Designing a minibinder against an archaeal DUF309 protein

A tryptophan on one of the target's helices stood out at this site, its broad ring touched by side chains from two helices of the binder. The target was an archaeal DUF309 domain-containing protein, and the binder had 83 residues.

Target sequence: MPPSAQPLSADEEAALEEGCALFDEGKFWHAHESWEDLWNDLKRRSAASNEILLIQGLIQTAALLLHHQRKNRGGVEKQWAKLKPKLDGWTTAWGLDIATHFTVIQSYAEDAGEWTLRAEHHQLPRA

Starting binder: QKVEVSINDFLSAFFEVADEEGAPLSVSKSKFLEVLEEAFGNSPEPQEMSEKEIQKILEKAAKEAGKLSKKTEKLILKKLLSQ

Predicted structure:
């Protein structure tokens, strides 16, 4: 069965949305930071382990795209290996289309070394 | 006792440590990159650096970018030296 996520609190949703907005602007360093705050909040309230892994995987997609922008093949490959087991199998969560996002990030991972993809397609898919 | 490192190696190590620590690394991202760019002289190429040279870069980044703990500096250093 695909996993499901519980609704976020208003403050948690704001942190998610801030990170998503930064991600959509290509500010992957800052998205990484905003989502780390959400990650710590989820750990603090003992959220389900798959939800903690989900936000951790989203954080790692931001790191992967930063590495891609910098043509850092090793960084792309390392982040992909770490995020894949965290995001694989999700459909939607927290208003995001995780399955589509995972597929897009996979495209960037496969593009490492060729560097054909462009940052202008970094809108995070919504459900 | 020298390793070949690039600015990208520092960024990769930083992200790996951030993920493994499970806590935010409270640093100015732009200041961190600025310190690295200065150290590498705008060169994307790897440079041979001793452990002390790497430590000096990380210490400067910690001072200028904010609250990078000594524990975090050591973890980043360890990843860079194990290349």

All structures and outcomes here were computed, and none was tested by experiment.

That tryptophan was Trp29. At the start, the binder's first helix laid Leu11, Phe14 and Phe15 against it, and its second helix added Lys29 and Leu33. Nearby on the target lay histidines, acidic Glu33 and Glu36, and basic Arg70, Lys78 and Lys82. Each design was built on the best one so far, called the parent, and compared with it. All substitutions were in the binder.

1. Glu16Gln and Asp19Glu came together in the first helix. Glu16 had formed a salt bridge with the target's Lys78, and Asp19 a hydrogen bond with its Gln60. The design scored below the parent and was dropped. The model could not place it reliably, so neither the lost charge nor the longer acid could be singled out.

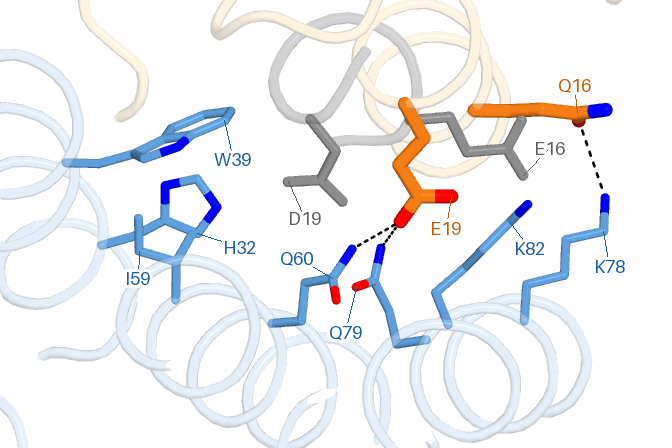
Glu16Gln and Asp19Glu near the target's Gln60, Lys78 and Lys82, with old side chains gray, new ones orange and target residues blue. Only one of the repeated predictions is pictured each time, with dashes for its possible hydrogen bonds; the text follows the consensus of the predictions, so the two can differ.

2. Lys29Gly removed a second-helix side chain that had rested on the target's Trp29. The model found this design more likely to bind, and it became the parent. The backbone of Gly29 made a hydrogen bond to the target's Glu33, perhaps because shedding the long side chain let the helix approach more closely.

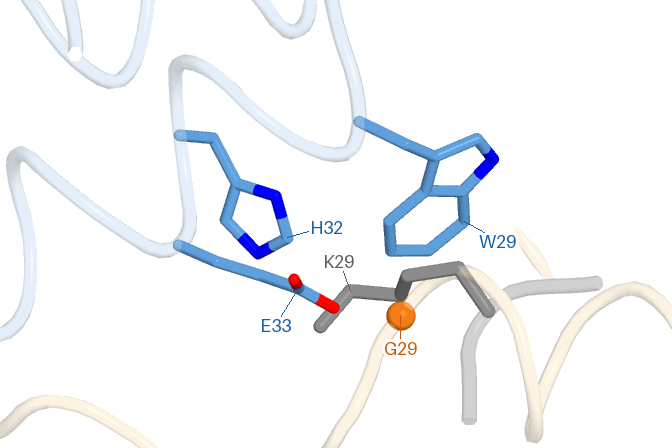
Lys29Gly with the target's Trp29, His32 and Glu33.

3. Ile7Lys changed a first-helix residue that had only grazed the target's Arg70. It was predicted to be damaging, and Ile7 stayed. The lysine found no lasting partner, and its positive charge was probably unwelcome so near an arginine.

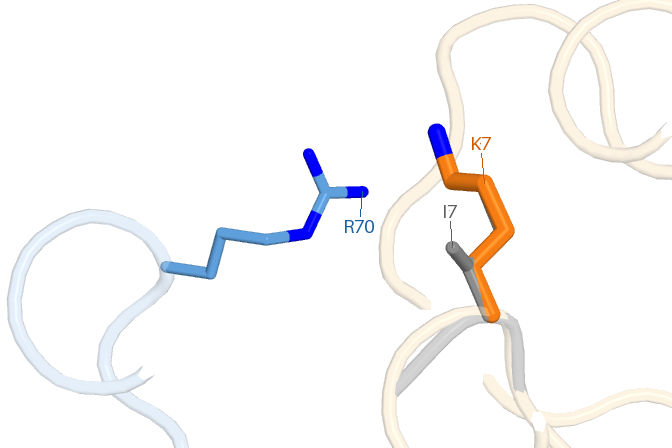
Ile7Lys beside the target's Arg70.

4. Ala18Phe, in the first helix, was paired with Val27Asp, in the following loop. Ala18 had brushed the target's Trp39, and Val27 its Glu33 and Glu36. The design scored level with the parent, which was retained. Phe18 leaned on the target's Glu36, while Asp27 held no contact. The binder's Gly29 gained a backbone hydrogen bond to Trp29, but its Asn8 and Asp19 lost hydrogen bonds to Arg70 and Gln56, so gains and losses may have cancelled.

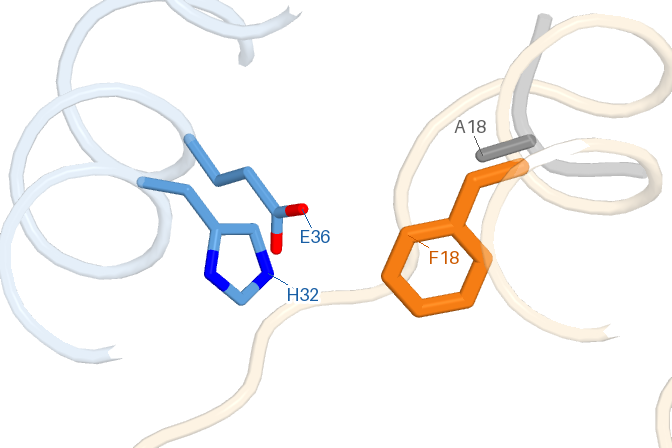
Ala18Phe with the target's His32 and Glu36.

5. Phe14Arg and Ala23Lys introduced positive charges in the first helix and the loop. Phe14 had lain against the target's Trp29, and Ala23 had lightly touched its Trp39 and Lys43. The pair was predicted to be severely damaging and was discarded. No dependable pose emerged. Losing the aromatic partner of Trp29 was a plausible cause, though a lysine near the target's Lys43 could also have contributed.

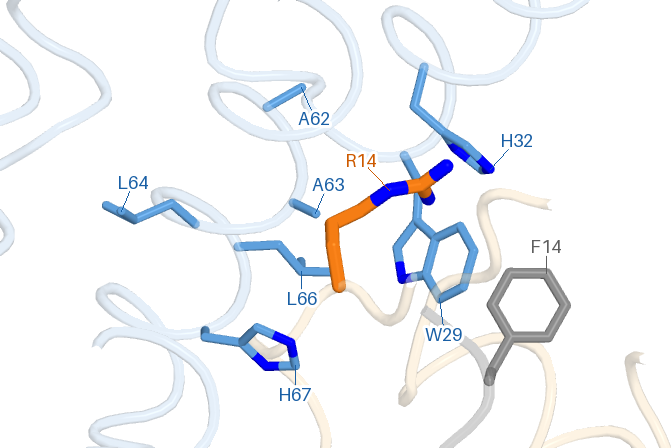
Phe14Arg, laid onto the parent's pose, with the target's Trp29, His32, Leu66 and His67.

6. Ala23Met lengthened the same loop residue at the fringe of the target's Trp39 and Lys43. It was predicted to be tolerated, with no gain, and was not kept. The methionine merely skimmed the target's Glu36, and hydrogen bonds from the binder's Asp19 to Gln56 and its Gly22 to Lys43 disappeared. The extra bulk apparently found no pocket to fill.

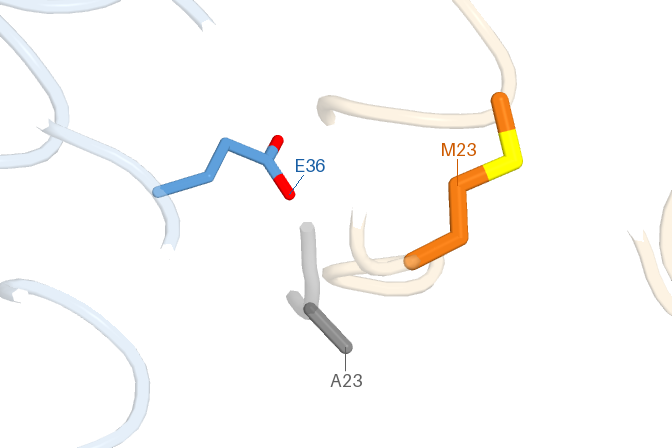
Ala23Met near the target's Glu36, with the old binder laid onto the new pose.

7. Pro44Asp altered a loop residue beyond the second helix that had made no stable contact with the target. This design scored above the parent and replaced it. Asp44 formed a salt bridge with the target's Arg70, and the binder's Ile7 settled against the same arginine. A carboxylate complements the positive guanidinium group, which probably explained the gain.

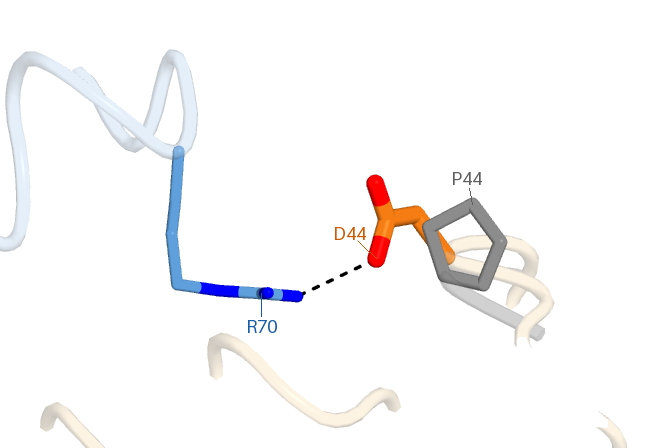
Pro44Asp with the target's Arg70.

8. Ser30Glu replaced a small second-helix residue just within reach of the target's Trp29, His30 and Glu33. The substitution was predicted to be advantageous and was carried forward. Glu30 lay against the target's His30, suggesting that the longer side chain spanned a gap that serine had left open.

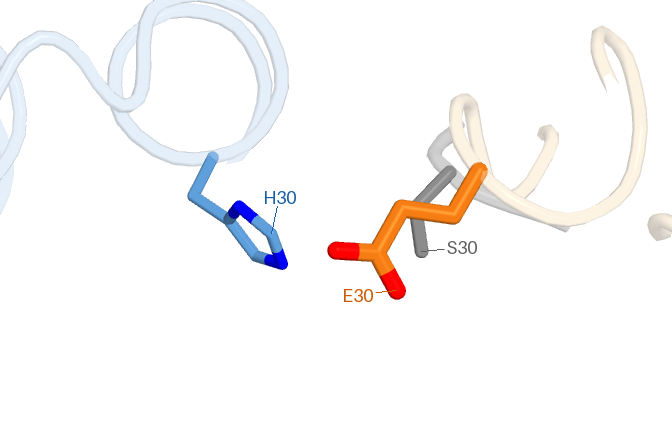
Ser30Glu beside the target's His30.

9. Ala18Glu and Leu33Glu put an acid on each of those helices. In the parent, Ala18 had made only glancing contact with the target's Trp39, and Leu33 with its Arg70. By the model, the design was more likely to bind, and both substitutions were kept. Glu18 hydrogen-bonded to the target's His32, although it sat close to the like charge of Glu36. The binder's new Glu33 packed against and hydrogen-bonded to Trp29, and formed a salt bridge with Arg70. These polar pairings seemed to outweigh the repulsion and some contacts lost along the first helix, but the credit could not be divided.

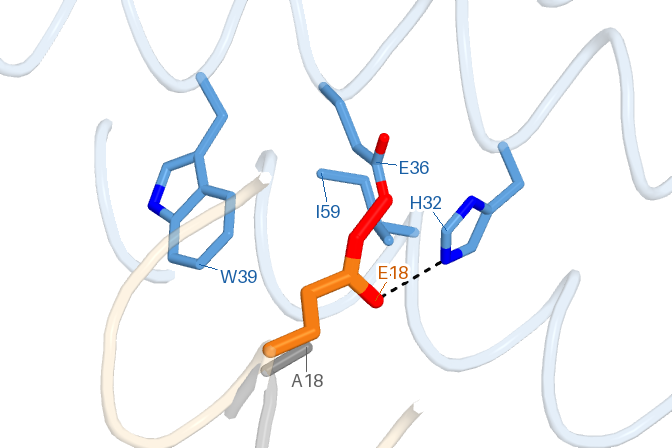
Ala18Glu with the target's His32, Glu36 and Trp39.

10. Phe15Pro changed the first-helix residue that had nestled among the target's Trp29, His32, Ala63 and His67. The design scored far below the parent and was set aside. It had no trustworthy pose. Proline removed the large ring and, lacking a backbone amide hydrogen, may also have distorted the helix.

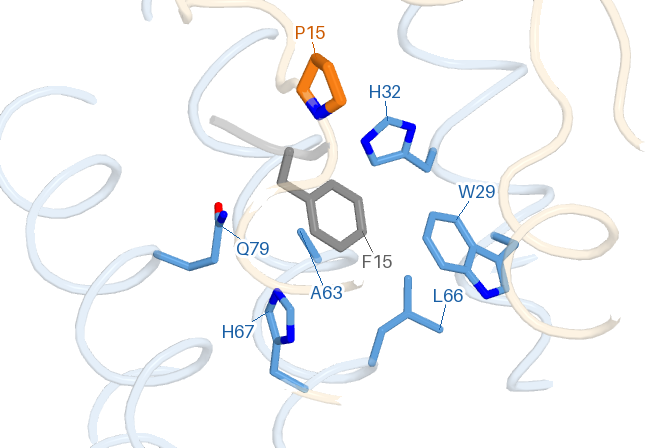
Phe15Pro among the target's Trp29, His32, Ala63 and His67.

11. Glu30Asp shortened an acid that by now rested on the target's Trp29. The model judged it less likely to bind, so Glu30 remained. Asp30 scarcely reached the target's Trp29 and His30, and new contacts along the first helix did not compensate. Since both serine and aspartate fell short, length appeared to matter more than charge alone.

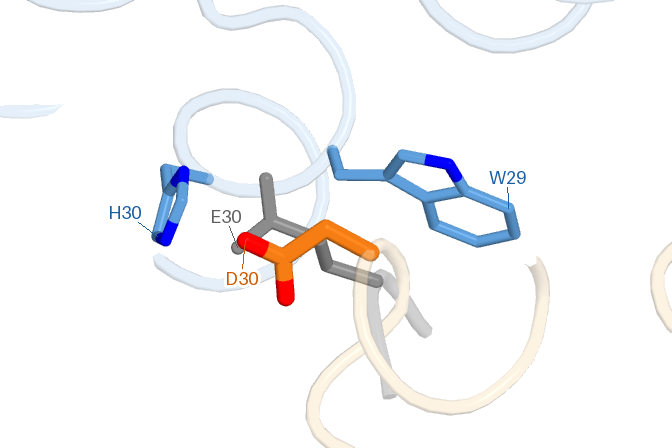
Glu30Asp with the target's Trp29 and His30.

12. Ala23Ser came with Gly29Lys, a return to the starting residue. Ala23 had packed against the target's Glu36 and Trp39, and the Gly29 backbone had bonded to the target's Glu33. Together they were predicted to be damaging, and neither was kept. Ser23 hydrogen-bonded to the target's Lys43, and Lys29 touched Trp29 while keeping the backbone bond. However, the binder's Glu30 left Trp29, and its Ile7 and Glu37 lost hold of Arg70. Crowding by the lysine would fit design 2, though the serine's part was unresolved.

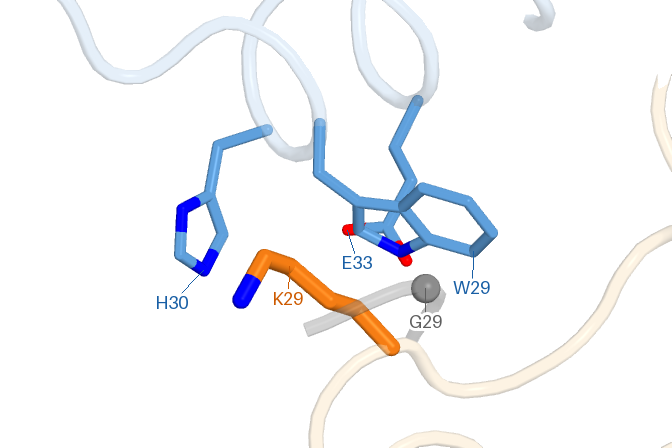
Gly29Lys with the target's Trp29, His30 and Glu33.

13. Leu25Val trimmed a loop residue in faint contact with the target's Asn40. The predicted chance of binding hardly moved, and the parent stood. Val25 made no persistent contact, so this position probably contributed little with either side chain.

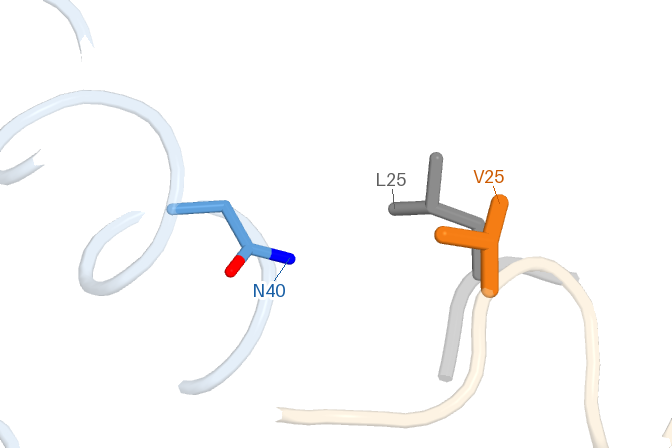
Leu25Val near the target's Asn40.

14. Phe15Gln put a polar side chain where the ring had met the target's Trp29, His32, Ala63 and His67. It scored below the parent and was dropped. Gln15 touched and hydrogen-bonded to His67 but gave up the rest, and the binder's Leu11 slipped off Trp29. The hydrogen bond seemed a poor exchange for broad aromatic packing.

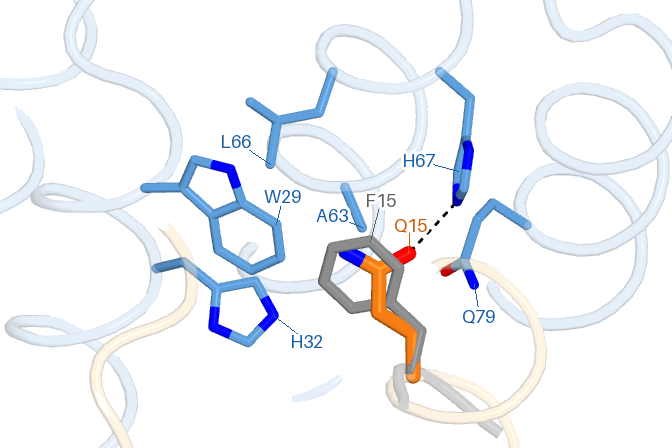
Phe15Gln among the target's Trp29, His32, Ala63 and His67.

15. Glu16Phe replaced the acid that had paired with the target's Lys78. The substitution was predicted to be tolerated but no better, so Glu16 stayed. Phe16 found no regular partner, while the binder's Asp19 gained a salt bridge to the target's Lys86. The Lys78 bridge thus looked dispensable here, which hinted, without proof, that Asp19Glu had been the costlier part of design 1.

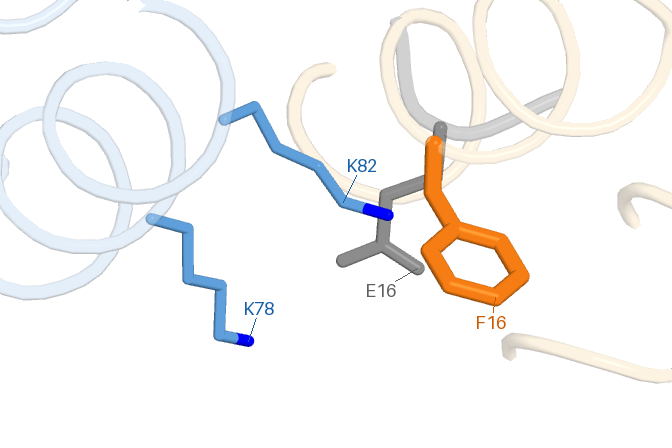
Glu16Phe with the target's Lys78 and Lys82.

16. Ile7Val, in the first helix, was combined with Gly22Asn, in the loop. Ile7 had lain against the target's Arg70, and Gly22 had been marginally in touch with its Trp39 and Lys43. The design scored above the parent and took its place. Val7 kept the Arg70 contact, and the Asn22 backbone hydrogen-bonded to Lys43. The binder's Asp19 engaged Lys82 and Lys86, while its Leu11 shifted from Trp29 to Arg70. A subtle reseating may have helped, but neither substitution was tried alone.

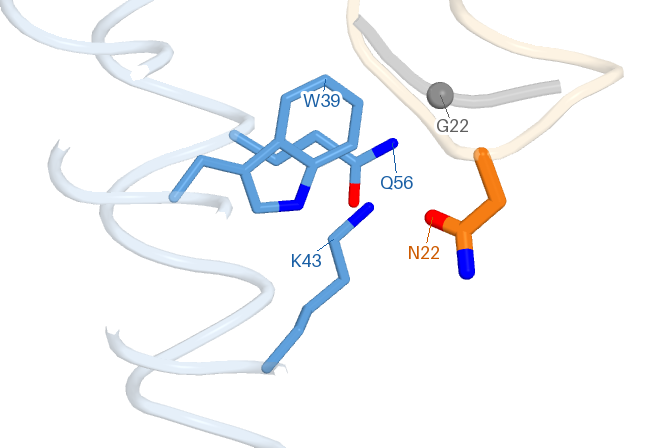
Gly22Asn with the target's Trp39, Lys43 and Gln56.

17. Phe15Met offered a flexible hydrophobic chain in place of the ring among the target's Trp29, His32, Ala63 and His67. By the model, this design was much less likely to bind, and Phe15 was retained. Met15 reached all of these except His32, while the binder's Glu30 lost Trp29 and its Glu37 lost Arg70. The contacts did not fully explain so large a drop, but taken with proline and glutamine, the result suggested a need for a flat, rigid ring.

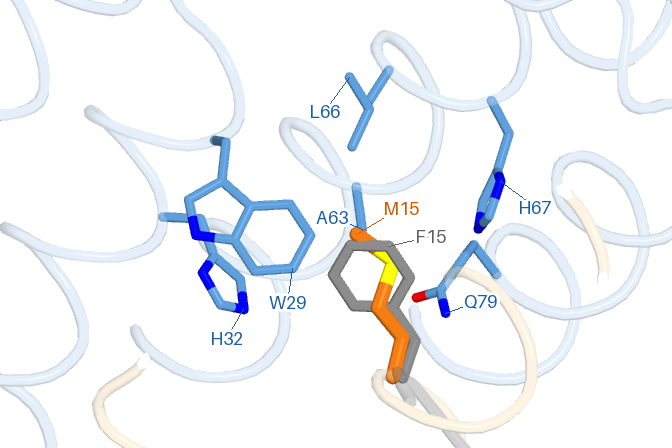
Phe15Met among the target's Trp29, His32, Ala63 and His67.

18. Gly41Lys added a charged side chain at a loop position that had stayed clear of the target. The design scored about the same as the parent and was not adopted. Lys41 also stayed clear, which probably explained the lack of effect.

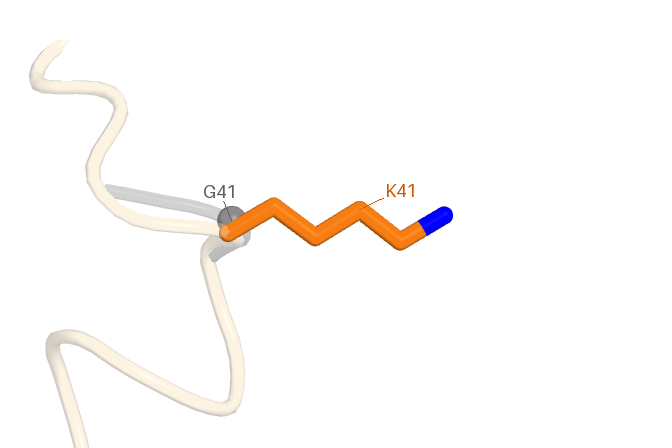
Gly41Lys, with no target residue close enough to be drawn.

The best overall was design 16, which scored far above the start and had a confidently predicted interface. It carried Ile7Val, Ala18Glu, Gly22Asn, Lys29Gly, Ser30Glu, Leu33Glu and Pro44Asp.

Final binder: QKVEVSVNDFLSAFFEVEDEENAPLSVSGEKFEEVLEEAFGNSDEPQEMSEKEIQKILEKAAKEAGKLSKKTEKLILKKLLSQ

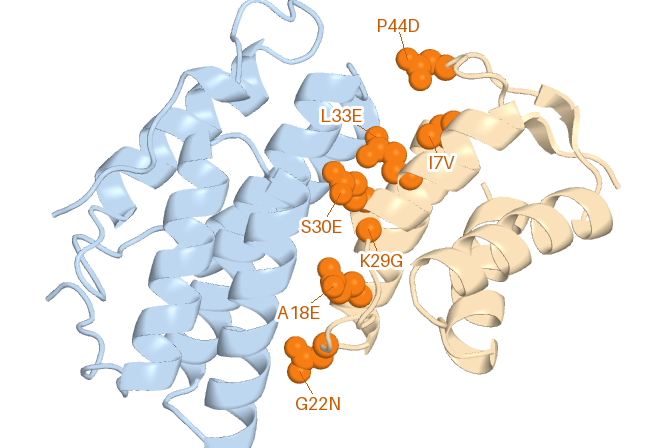
The whole final complex, with the target pale blue, the binder pale orange and side chains that differ from the start as orange spheres.

The predictions favored an aromatic core bordered by acids. At the core, the binder's Phe15 fitted among the target's Trp29, His32, Ala63 and His67, with Phe14 beside it on Trp29. The target's Arg70 was best served by carboxylates at binder positions 33, 37 and 44, together with nonpolar Val7 and Leu11 and a hydrogen bond from Asn8. The model preferred glycine at binder position 29 and the reach of glutamate at 30. In the best design, the binder's Glu18 also bonded to His32, its Asp19 to Gln60, Lys82 and Lys86, and its Asn22 backbone to Lys43.

The predictions argued against proline, glutamine or methionine at binder position 15, lysine at 7 or 29, and a short side chain at 30. With less certainty, because these came in pairs, they discouraged replacing Phe14 or lengthening Asp19. Changes at binder positions 16, 25 and 41, and extra nonpolar bulk at 23, offered no predicted gain.